Target, gamma-glutamylcyclotransferase from Methylomonas: MSCAQYLFVYGTLRRNPDDQTQHPFLDDCDYIGPAFMHGDLYEIDNYPGAVTRGTTQIKGELYLLGTPEHTLSVLDIYEECATHFPQPHEYIRRQLLVNLPDGQSVCAWTYLYNRPTTGLQRILSGDYLHHLKDKT

Starting antibody Fv: VH: EVQLVQSGAEVKKPGESLKISCKGSGYSSIKYFIGWVRQMPGKGLEWMGIIAIVGTVIRYSPSFQGQVTISADKSITTAYLQWSSLKASDTAMYYCARSEFKNWYRFEHWGQGTLVTVSS VL: DIVMTQTPLSSPVTLGQPASISCRSSQSVVERNGKKLFYWLQQRPGQPPRLLIYEVSNRFSGVPDRFSGSGAGTDFTLKISRVEAEDVGVYYCMQTSQNQSTFGGGTKVEIK

In silico complex, binder last:
């Protein structure tokens, strides 16, 4: 099973709820729909980070990549996990299973937080866009 | 430090092609957009389009879609604005402007402008 | 299509007196990731534009505190509490929606 074609996003790359536009870095990607991963979600510094440990249902979005190598190379720069960035990288790109609302699982690329979470605020809802509304 | 240097003024005739440039320097990161803005003589600002300097994520204003080509070469941190066939109505000052990815098109830095004059 | 309407078109002001510039958007200004995508630019005579106010009310680096921005929804205001000679120029509002930017028509501030 190839995960090479799918991307799961849970944070700042999610669709804008105000005008339903997708993030410009995902311009050539097809929006599949809402999806969920298991783990815990944290507030870092006005952006979120997900880890796979934990049992929260983290809400996100699944995309079909139009040009996977090109899009992922841009996102690696955006997330500062390309090889030229200082280590340890704040995010790492990993393949994981995400769940669709109908119960299907899809293997997708995901950017996971790669630093200690001690002292970070946990986002208990697992939903970053909901969290942003609660802060206003 | 941070600078956007545009190519020099151009005097052209209708029907000629043109490619003008906007080179970034003094930046430690390639995580930015370059936008292009037209200002016709005595008029206001018009957003033409935007590109991520890494060469993807190109957006055009509907008014300029099909009228110009926006491109970039990340190896030299240079964005381009290009016409295949200039019209007299293309006479204007053209600015490039930079916005960091995280700052979403707010355009923190502007180039000095390139005056393009198209006349017979 | 979004239209940004600025008033007044020209604002002649006595040195040291306040100026107020309005911008009305045909649609509500978009928010993305908790940020309101509305800005003010200044263009001094013979110069390129520069960023003045970002996200409605935040002064950009190097902008004097006599400049302030406010507003919500479709209606926004830029105020200069005490106009100085260096404030002469044209002021533009700008917003971003549908991953596109739109400028207002501009307001010329002059010393009378």
């Amino acid at each position: 099973m190839s995960c090479a074609q799918y991307l799961f996003v849970y944070g700042t790359l999610r669709r804008n709820p105000d005008d339903q536009t997708q993030h410009p870095f995902l311009d050539d990607c097809d929006y599949i729909g809402p999806a969920f991963m298991h783990g815990d979600l944290y507030e870092i510094d006005n952006y979120p980070g997900a880890v796979t440990r934990g049992t929260t249902q983290i809400k996100g979005e699944l995309y079909l990549l139009g040009t996977p190598e090109h899009t992922l190379s841009v996102l690696d720069i955006y997330e500062e996990c390309a090889t030229h960035f200082p280590q340890p990288h704040e995010y790492i790109r990993r393949q994981l299973l995400v769940n669709l609302p109908d119960g299907q699982s899809v293997c997708a690329w995901t950017y996971l937080y790669n630093r200690p979470t001690t002292g970070l605020q946990r986002i208990l809802s697992g939903d970053y866009l909901h969290h942003l509304k609660d802060k206003t | 430090e941070v600078q956007l240097v545009q190519s020099g003024a151009e005097v052209k005739k209708p029907g000629e092609s043109l490619k003008i440039s906007c080179k970034g320097s003094g930046y430690s990161s390639i995580k930015y957009f370059i936008g292009w803005v037209r200002q016709m003589p005595g008029k206001g600002l018009e957003w033409m389009g935007i590109i991520a300097i890494v060469g993807t994520v190109i957006r055009y204003s509907p008014s300029f879609q099909g009228q110009v080509t926006i491109s970039a070469d990340k190896s030299i941190t240079t964005a381009y604005l290009q016409w295949s066939s200039l019209k007299a109505s293309d006479t204007a000052m053209y600015y490039c402007a930079r916005s960091e990815f995280k700052n979403w098109y707010r355009f923190e830095h502007w180039g000095q402008g390139t005056l393009v004059t198209v006349s017979s | 299509d979004i239209v940004m309407t600025q008033t007044p078109l020209s604002s002649p002001v006595t040195l040291g007196q306040p100026a107020s510039i309005s911008c009305r958007s045909s649609q509500s200004v978009v928010e993305r990731n908790g940020k309101k995508l509305f800005y003010w630019l200044q263009q001094r005579p013979g110069q390129p534009p520069r960023l003045l106010i970002y996200e409605v009310s935040n002064r950009f680096s190097g902008v004097p505190d006599r400049f302030s921005g406010s507003g919500a929804g479709t209606d926004f205001t830029l105020k200069i509490s005490r106009v100085e000679a260096e404030d002469v120029g044209v002021y533009y509002c700008m917003q971003t929606s549908q991953n596109q930017s739109t400028f207002g028509g501009g307001t010329k501030v002059e010393i009378k």

The site combines a loop running from Thr12 to His23, a hydrophobic helical patch (Pro24, Phe25, Val74, Ile77, Tyr78), and the acidic Asp27 and Glu80. The light chain mainly meets the loop, and the heavy chain covers the patch.

Binder residues are marked heavy or light and numbered sequentially along each chain; unmarked residues belong to the target. All structures and binding changes here are computed, not measured.

## Mutant 1

With lysine in place of light Gln98, the variant will presumably bind more weakly than the running best, the starting design. The glutamine rests against Thr21 while its backbone hydrogen-bonds to Asp19. The mutant cannot be placed reliably, so the cause is unclear.

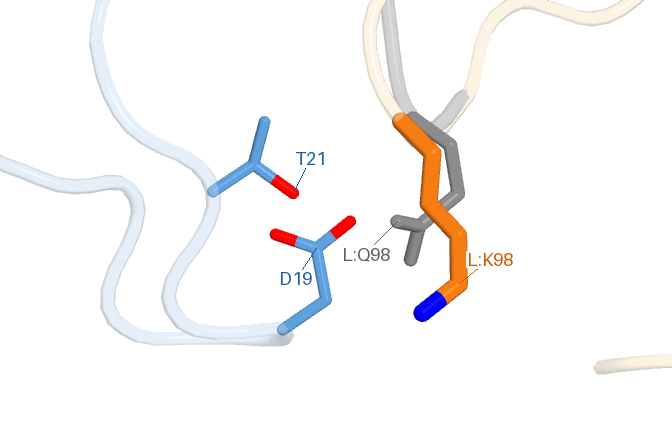
Lysine (orange) in place of light Gln98 (gray), with target Asp19 and Thr21 (blue). Dashes in these pictures mark polar contacts in a single prediction; the discussion ignores those that don't recur across predictions.

## Mutant 2

Leucine in place of heavy Phe101, threonine in place of light Arg32 and leucine in place of light Asn33 draw a strongly unfavorable prediction. The original residues touch Phe25 and Tyr78 and hydrogen-bond to Thr21 and Thr12, so both chains may lose their hold.

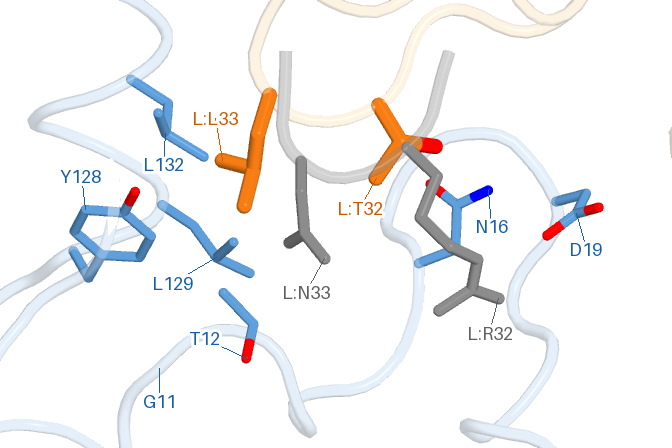
Light Thr32 and light Leu33 overlaid on the earlier pose, near Thr12 and Asn16.

## Mutant 3

Aspartate in place of heavy Lys31, tyrosine in place of heavy Phe101 and arginine in place of heavy Tyr105 presumably make the binder far inferior to the running best. Aspartate could repel Glu80, the lysine's salt-bridge partner, but no mutation is isolated.

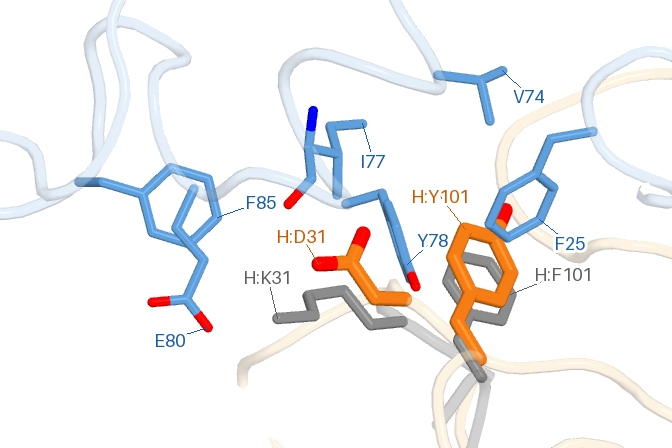
Heavy Asp31 and heavy Tyr101 overlaid on the earlier pose, near Phe25, Tyr78 and Glu80.

## Mutant 4

Owing to valine in place of heavy Phe101, the complex is predicted to weaken greatly. The phenylalanine, in CDR-H3, lies against Phe25 and Tyr78. Valine is also hydrophobic, but probably too short to reach both rings.

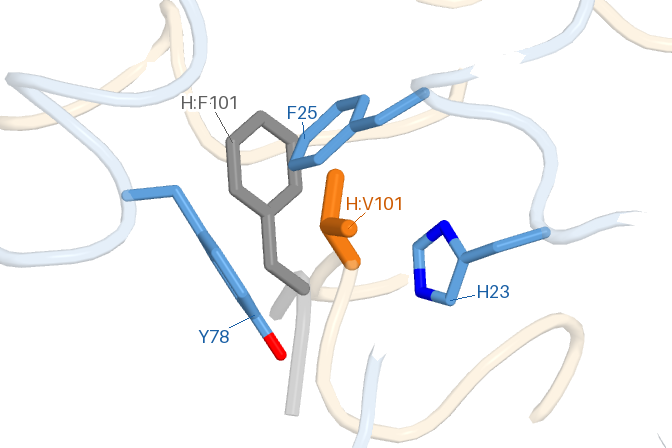
Valine in place of heavy Phe101, with His23, Phe25 and Tyr78.

## Mutant 5

Predicted verdict for asparagine in place of heavy Lys31, phenylalanine in place of heavy Val57 and leucine in place of light Asn99: much worse. Plausible costs include the Glu80 salt bridge, crowding at Pro24 and Phe25, and the hydrogen bond from light Asn99 to the Gln22 backbone.

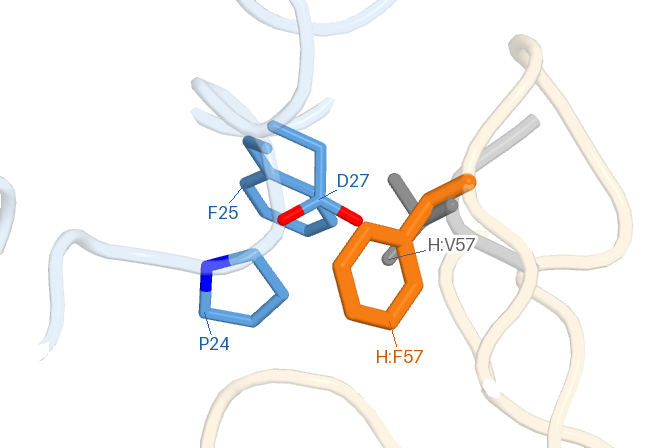
Heavy Phe57 overlaid on the earlier pose, near Pro24, Phe25 and Asp27.

## Mutant 6

The binder carrying phenylalanine in place of heavy Lys31 is expected to fall far short of the running best. This CDR-H1 lysine lies along Ile77 and pairs with Glu80. A ring can offer packing but no charge, which suggests that the salt bridge matters.

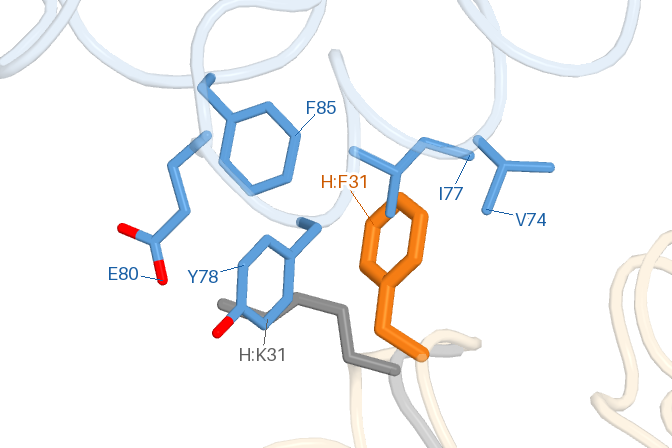
Heavy Phe31 overlaid on the earlier pose, near Ile77 and Glu80.

## Mutant 7

With proline in place of heavy Thr56, leucine in place of heavy Arg59 and leucine in place of heavy Trp104, binding will presumably be much weaker. The threonine touches His70, the arginine pairs with Asp27, and the tryptophan covers His23 and Pro24. Lost charge and aromatic surface may both contribute.

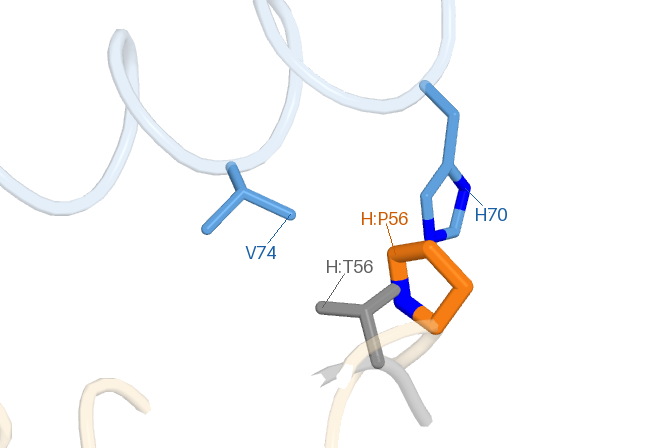
Heavy Pro56 overlaid on the earlier pose, near His70 and Val74.

## Mutant 8

For leucine in place of light Thr96, the computed call is unfavorable. This CDR-L3 threonine has no consistent target contact and the mutant's placement is uncertain, so contacts do not explain the result.

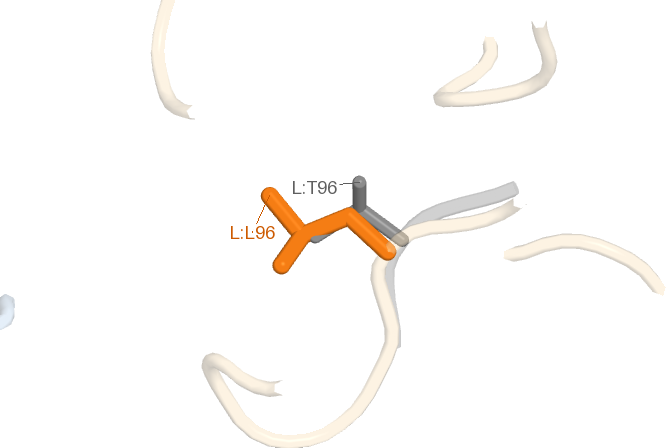
Leucine in place of light Thr96, with no target residue close enough to draw.

## Mutant 9

Tyrosine in place of light Arg32 presumably makes the binder far superior to the running best. The CDR-L1 arginine touches Asn16 and hydrogen-bonds to Thr21. Tyrosine instead lies against Thr21 and Gln22 and hydrogen-bonds to the Thr12 backbone.

The binder shifts: heavy Phe33 gains His23 and Pro24, and heavy Lys31 bonds to the Tyr78 backbone. Heavy Ile30 leaves Ile77, and light-chain backbone bonds to Asp18 and Asp19 disappear. A ring with a polar tip seems to suit the loop and seat both chains better. This mutant becomes the running best.

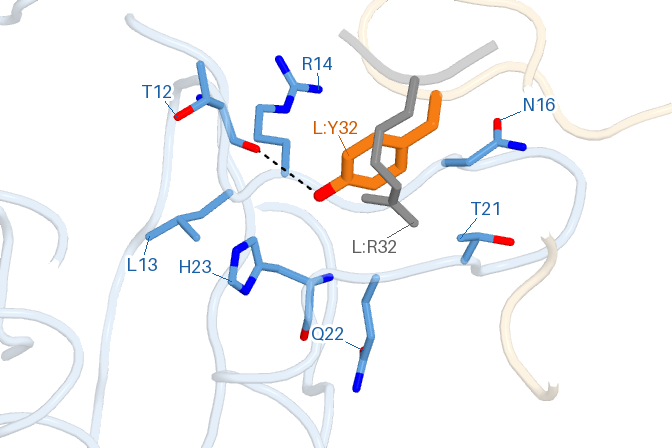
Tyrosine in place of light Arg32, with Thr12, Asn16, Thr21 and Gln22.

## Mutant 10

With proline in place of light Tyr32, the modelled complex weakens sharply. Proline cannot reproduce the side-chain bond to Thr12, probably covers less of Thr21 and Gln22, and may distort CDR-L1.

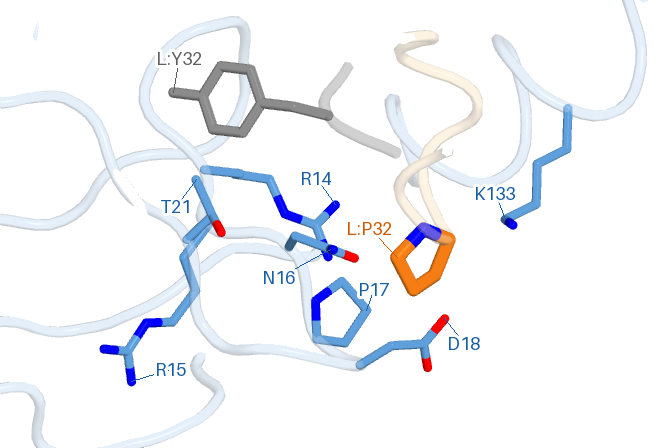
Light Pro32 overlaid on the earlier pose, near Asn16 and Thr21.

## Mutant 11

Predicted verdict for valine in place of heavy Ala52, asparagine in place of heavy Arg59 and aspartate in place of light Glu31: much worse. The alanine abuts Phe25, where valine may crowd, and asparagine cannot keep the Asp27 salt bridge. The glutamate bonds to Asn16 through its own backbone, leaving its side chain's role unclear.

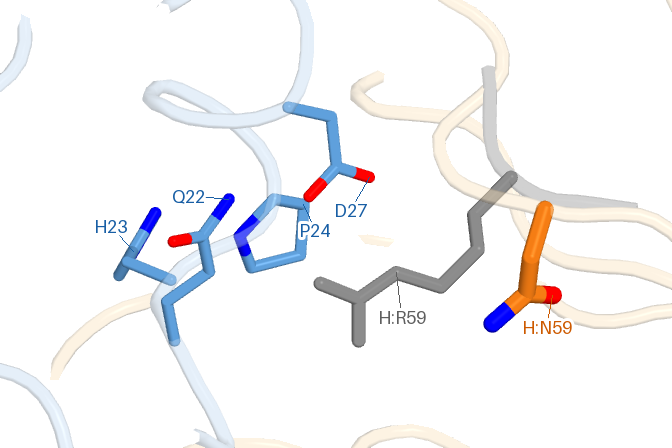
Heavy Asn59 overlaid on the earlier pose, near Gln22, Pro24 and Asp27.

## Mutant 12

Carrying arginine in place of heavy Val57, isoleucine in place of heavy Phe101 and histidine in place of heavy Trp104, the binder is predicted to trail the running best badly. The original residues together cover Pro24, Phe25, Val74 and Tyr78. Added charge and reduced aromatic surface probably suit this patch poorly.

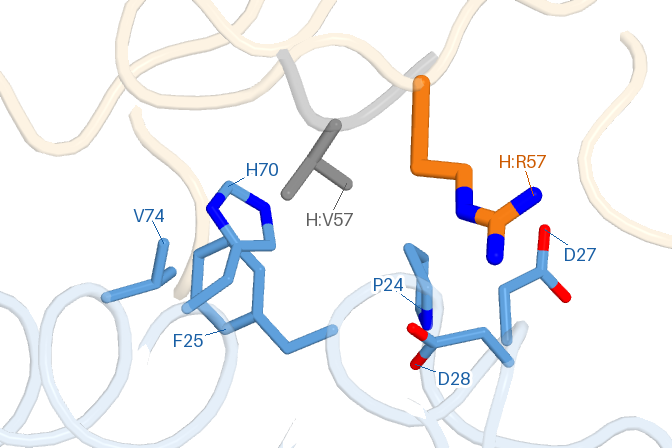
Arginine in place of heavy Val57, with Pro24, Phe25 and Val74.

## Mutant 13

With glutamine in place of heavy Val57, phenylalanine in place of heavy Arg59 and leucine in place of heavy Lys102, binding will presumably be far weaker. Glutamine only grazes Pro24 and Asp27, giving up Phe25 and Val74. Phenylalanine touches Pro24 and Asp27 but loses the salt bridge and the Gln22 hydrogen bond, while leucine retains Tyr78. New contacts elsewhere, including at Ile77, apparently cannot offset these losses and others at Thr21 and His23.

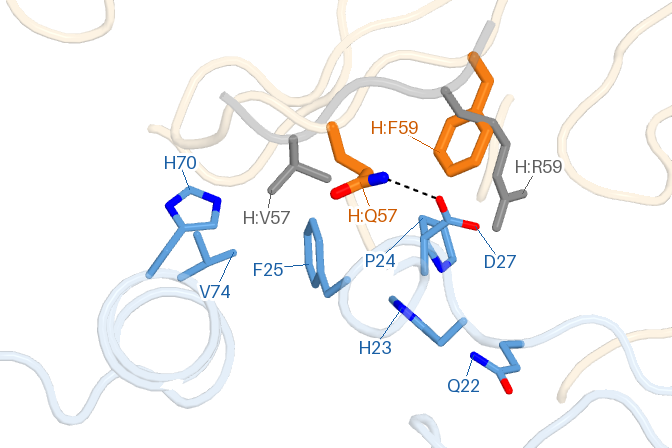
The mutations to heavy Gln57 and heavy Phe59, with Pro24, Phe25 and Asp27.

## Mutant 14

For tryptophan in place of heavy Phe101, the computed call is neutral. Tryptophan keeps Phe25, Tyr78 and the backbone bond to His23, and also reaches Ile77. Heavy Thr56 loses its packing against His70 and heavy Val57 leaves Val74, perhaps cancelling the gain. The running best keeps phenylalanine.

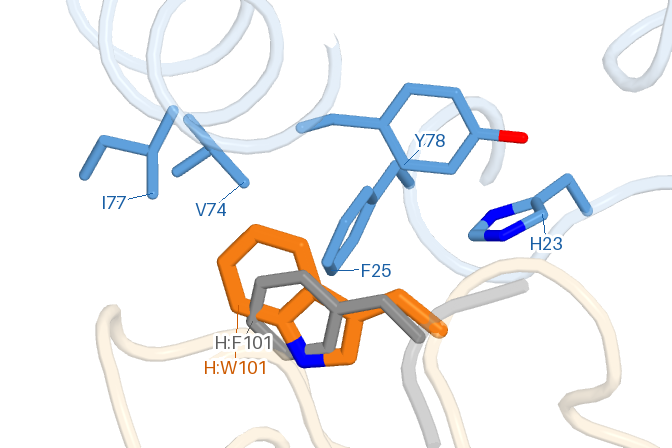
Tryptophan in place of heavy Phe101, with Phe25, Ile77 and Tyr78.

## Mutant 15

Glutamate in place of light Val30, threonine in place of light Asn33 and tryptophan in place of light Gln98 presumably make the binder far inferior. Glutamate may repel Asp19, which the valine touches. The other mutations put hydrogen bonds to Thr12, Gln22 and Asp27 at risk.

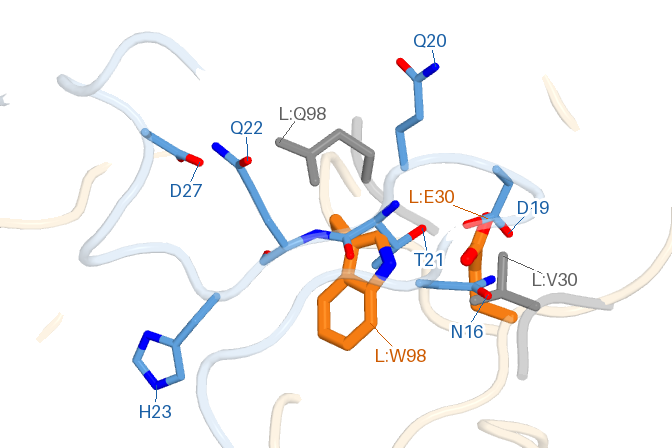
Light Trp98 and light Glu30 overlaid on the earlier pose, near Asp19, Thr21 and Asp27.

## Mutant 16

Owing to alanine in place of heavy Thr56, leucine in place of light Thr96 and lysine in place of light Gln98, the complex is predicted to strengthen. Alanine gives up a hydrogen bond to His70, and leucine only brushes Thr21. Lysine drops the glutamine's bonds to Gln22 and Asp27, keeps its backbone bond to Thr21, and gains packing and a backbone bond at Asp19.

Light Ser97 now bonds to Asp19, light Asn99 bonds to Thr21, and heavy Trp104 reaches Gln22. Some contacts go, including the bond from light Tyr32 to Thr12. Both light-chain mutations fare worse alone in the starting design, so their effect may depend on each other or on light Tyr32, or the alanine may supply the gain. All three carry forward into the running best.

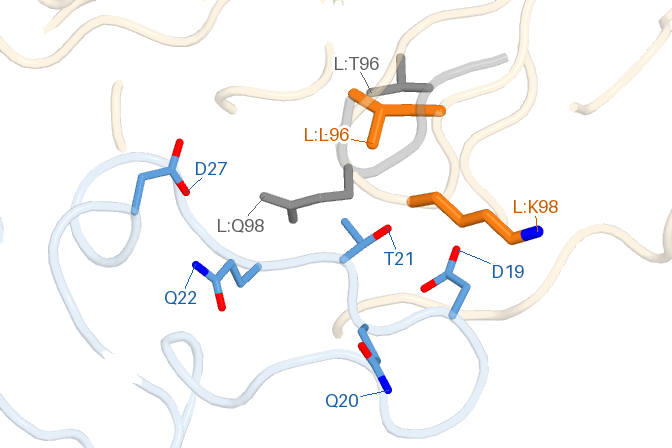
The mutations to light Lys98 and light Leu96, with Asp19, Thr21 and Gln22.

## Mutant 17

Predicted verdict for asparagine in place of heavy Lys31, tyrosine in place of heavy Val54 and tyrosine in place of light Phe60: much worse. Of the replaced residues, only the lysine consistently contacts the target. Its lost Glu80 salt bridge is the likeliest cause, though the mutations are not separated.

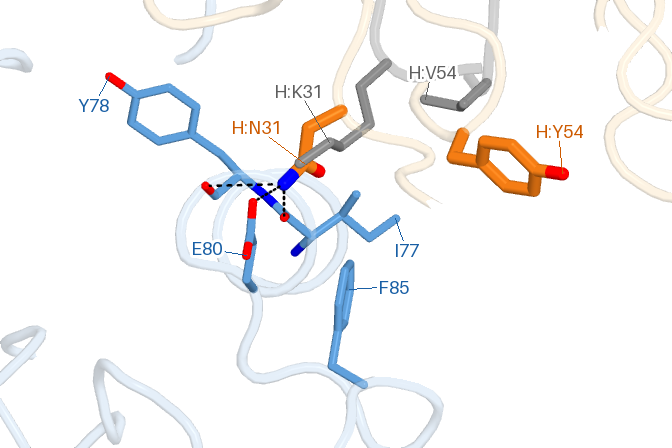
The mutations to heavy Asn31 and heavy Tyr54, with Ile77, Tyr78 and Glu80.

## What the predictions favor

The overall best is mutant 16, carrying heavy Ala56, light Tyr32, light Leu96 and light Lys98. Its interface is confidently modelled, and its predicted binding is far better than the start's.

Final design: VH: EVQLVQSGAEVKKPGESLKISCKGSGYSSIKYFIGWVRQMPGKGLEWMGIIAIVGAVIRYSPSFQGQVTISADKSITTAYLQWSSLKASDTAMYYCARSEFKNWYRFEHWGQGTLVTVSS VL: DIVMTQTPLSSPVTLGQPASISCRSSQSVVEYNGKKLFYWLQQRPGQPPRLLIYEVSNRFSGVPDRFSGSGAGTDFTLKISRVEAEDVGVYYCMQLSKNQSTFGGGTKVEIK

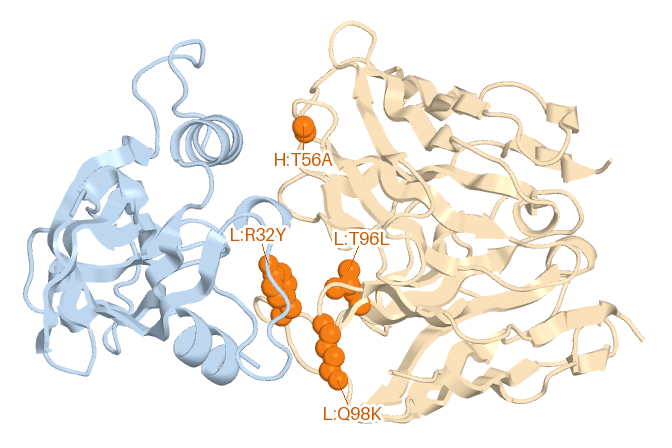
The final complex, target pale blue and binder pale orange, with side chains that differ from the start as orange spheres.

Along the target's loop, the predictions favor tyrosine at light 32, the only gain traced to a single mutation, supported by hydrogen bonds from light Asn33 and CDR-L3. Against Phe25 and Tyr78, they favor phenylalanine or tryptophan at heavy 101, and opposite Glu80, lysine at heavy 31. Combined mutants suggest, less firmly, keeping heavy Arg59 for Asp27 and the hydrophobic heavy Val57 and heavy Trp104 around Pro24.

They disfavor aliphatic side chains at heavy 101, proline at light 32 and removal of either salt bridge. Light 96 and light 98 are best judged together with the mutations around them.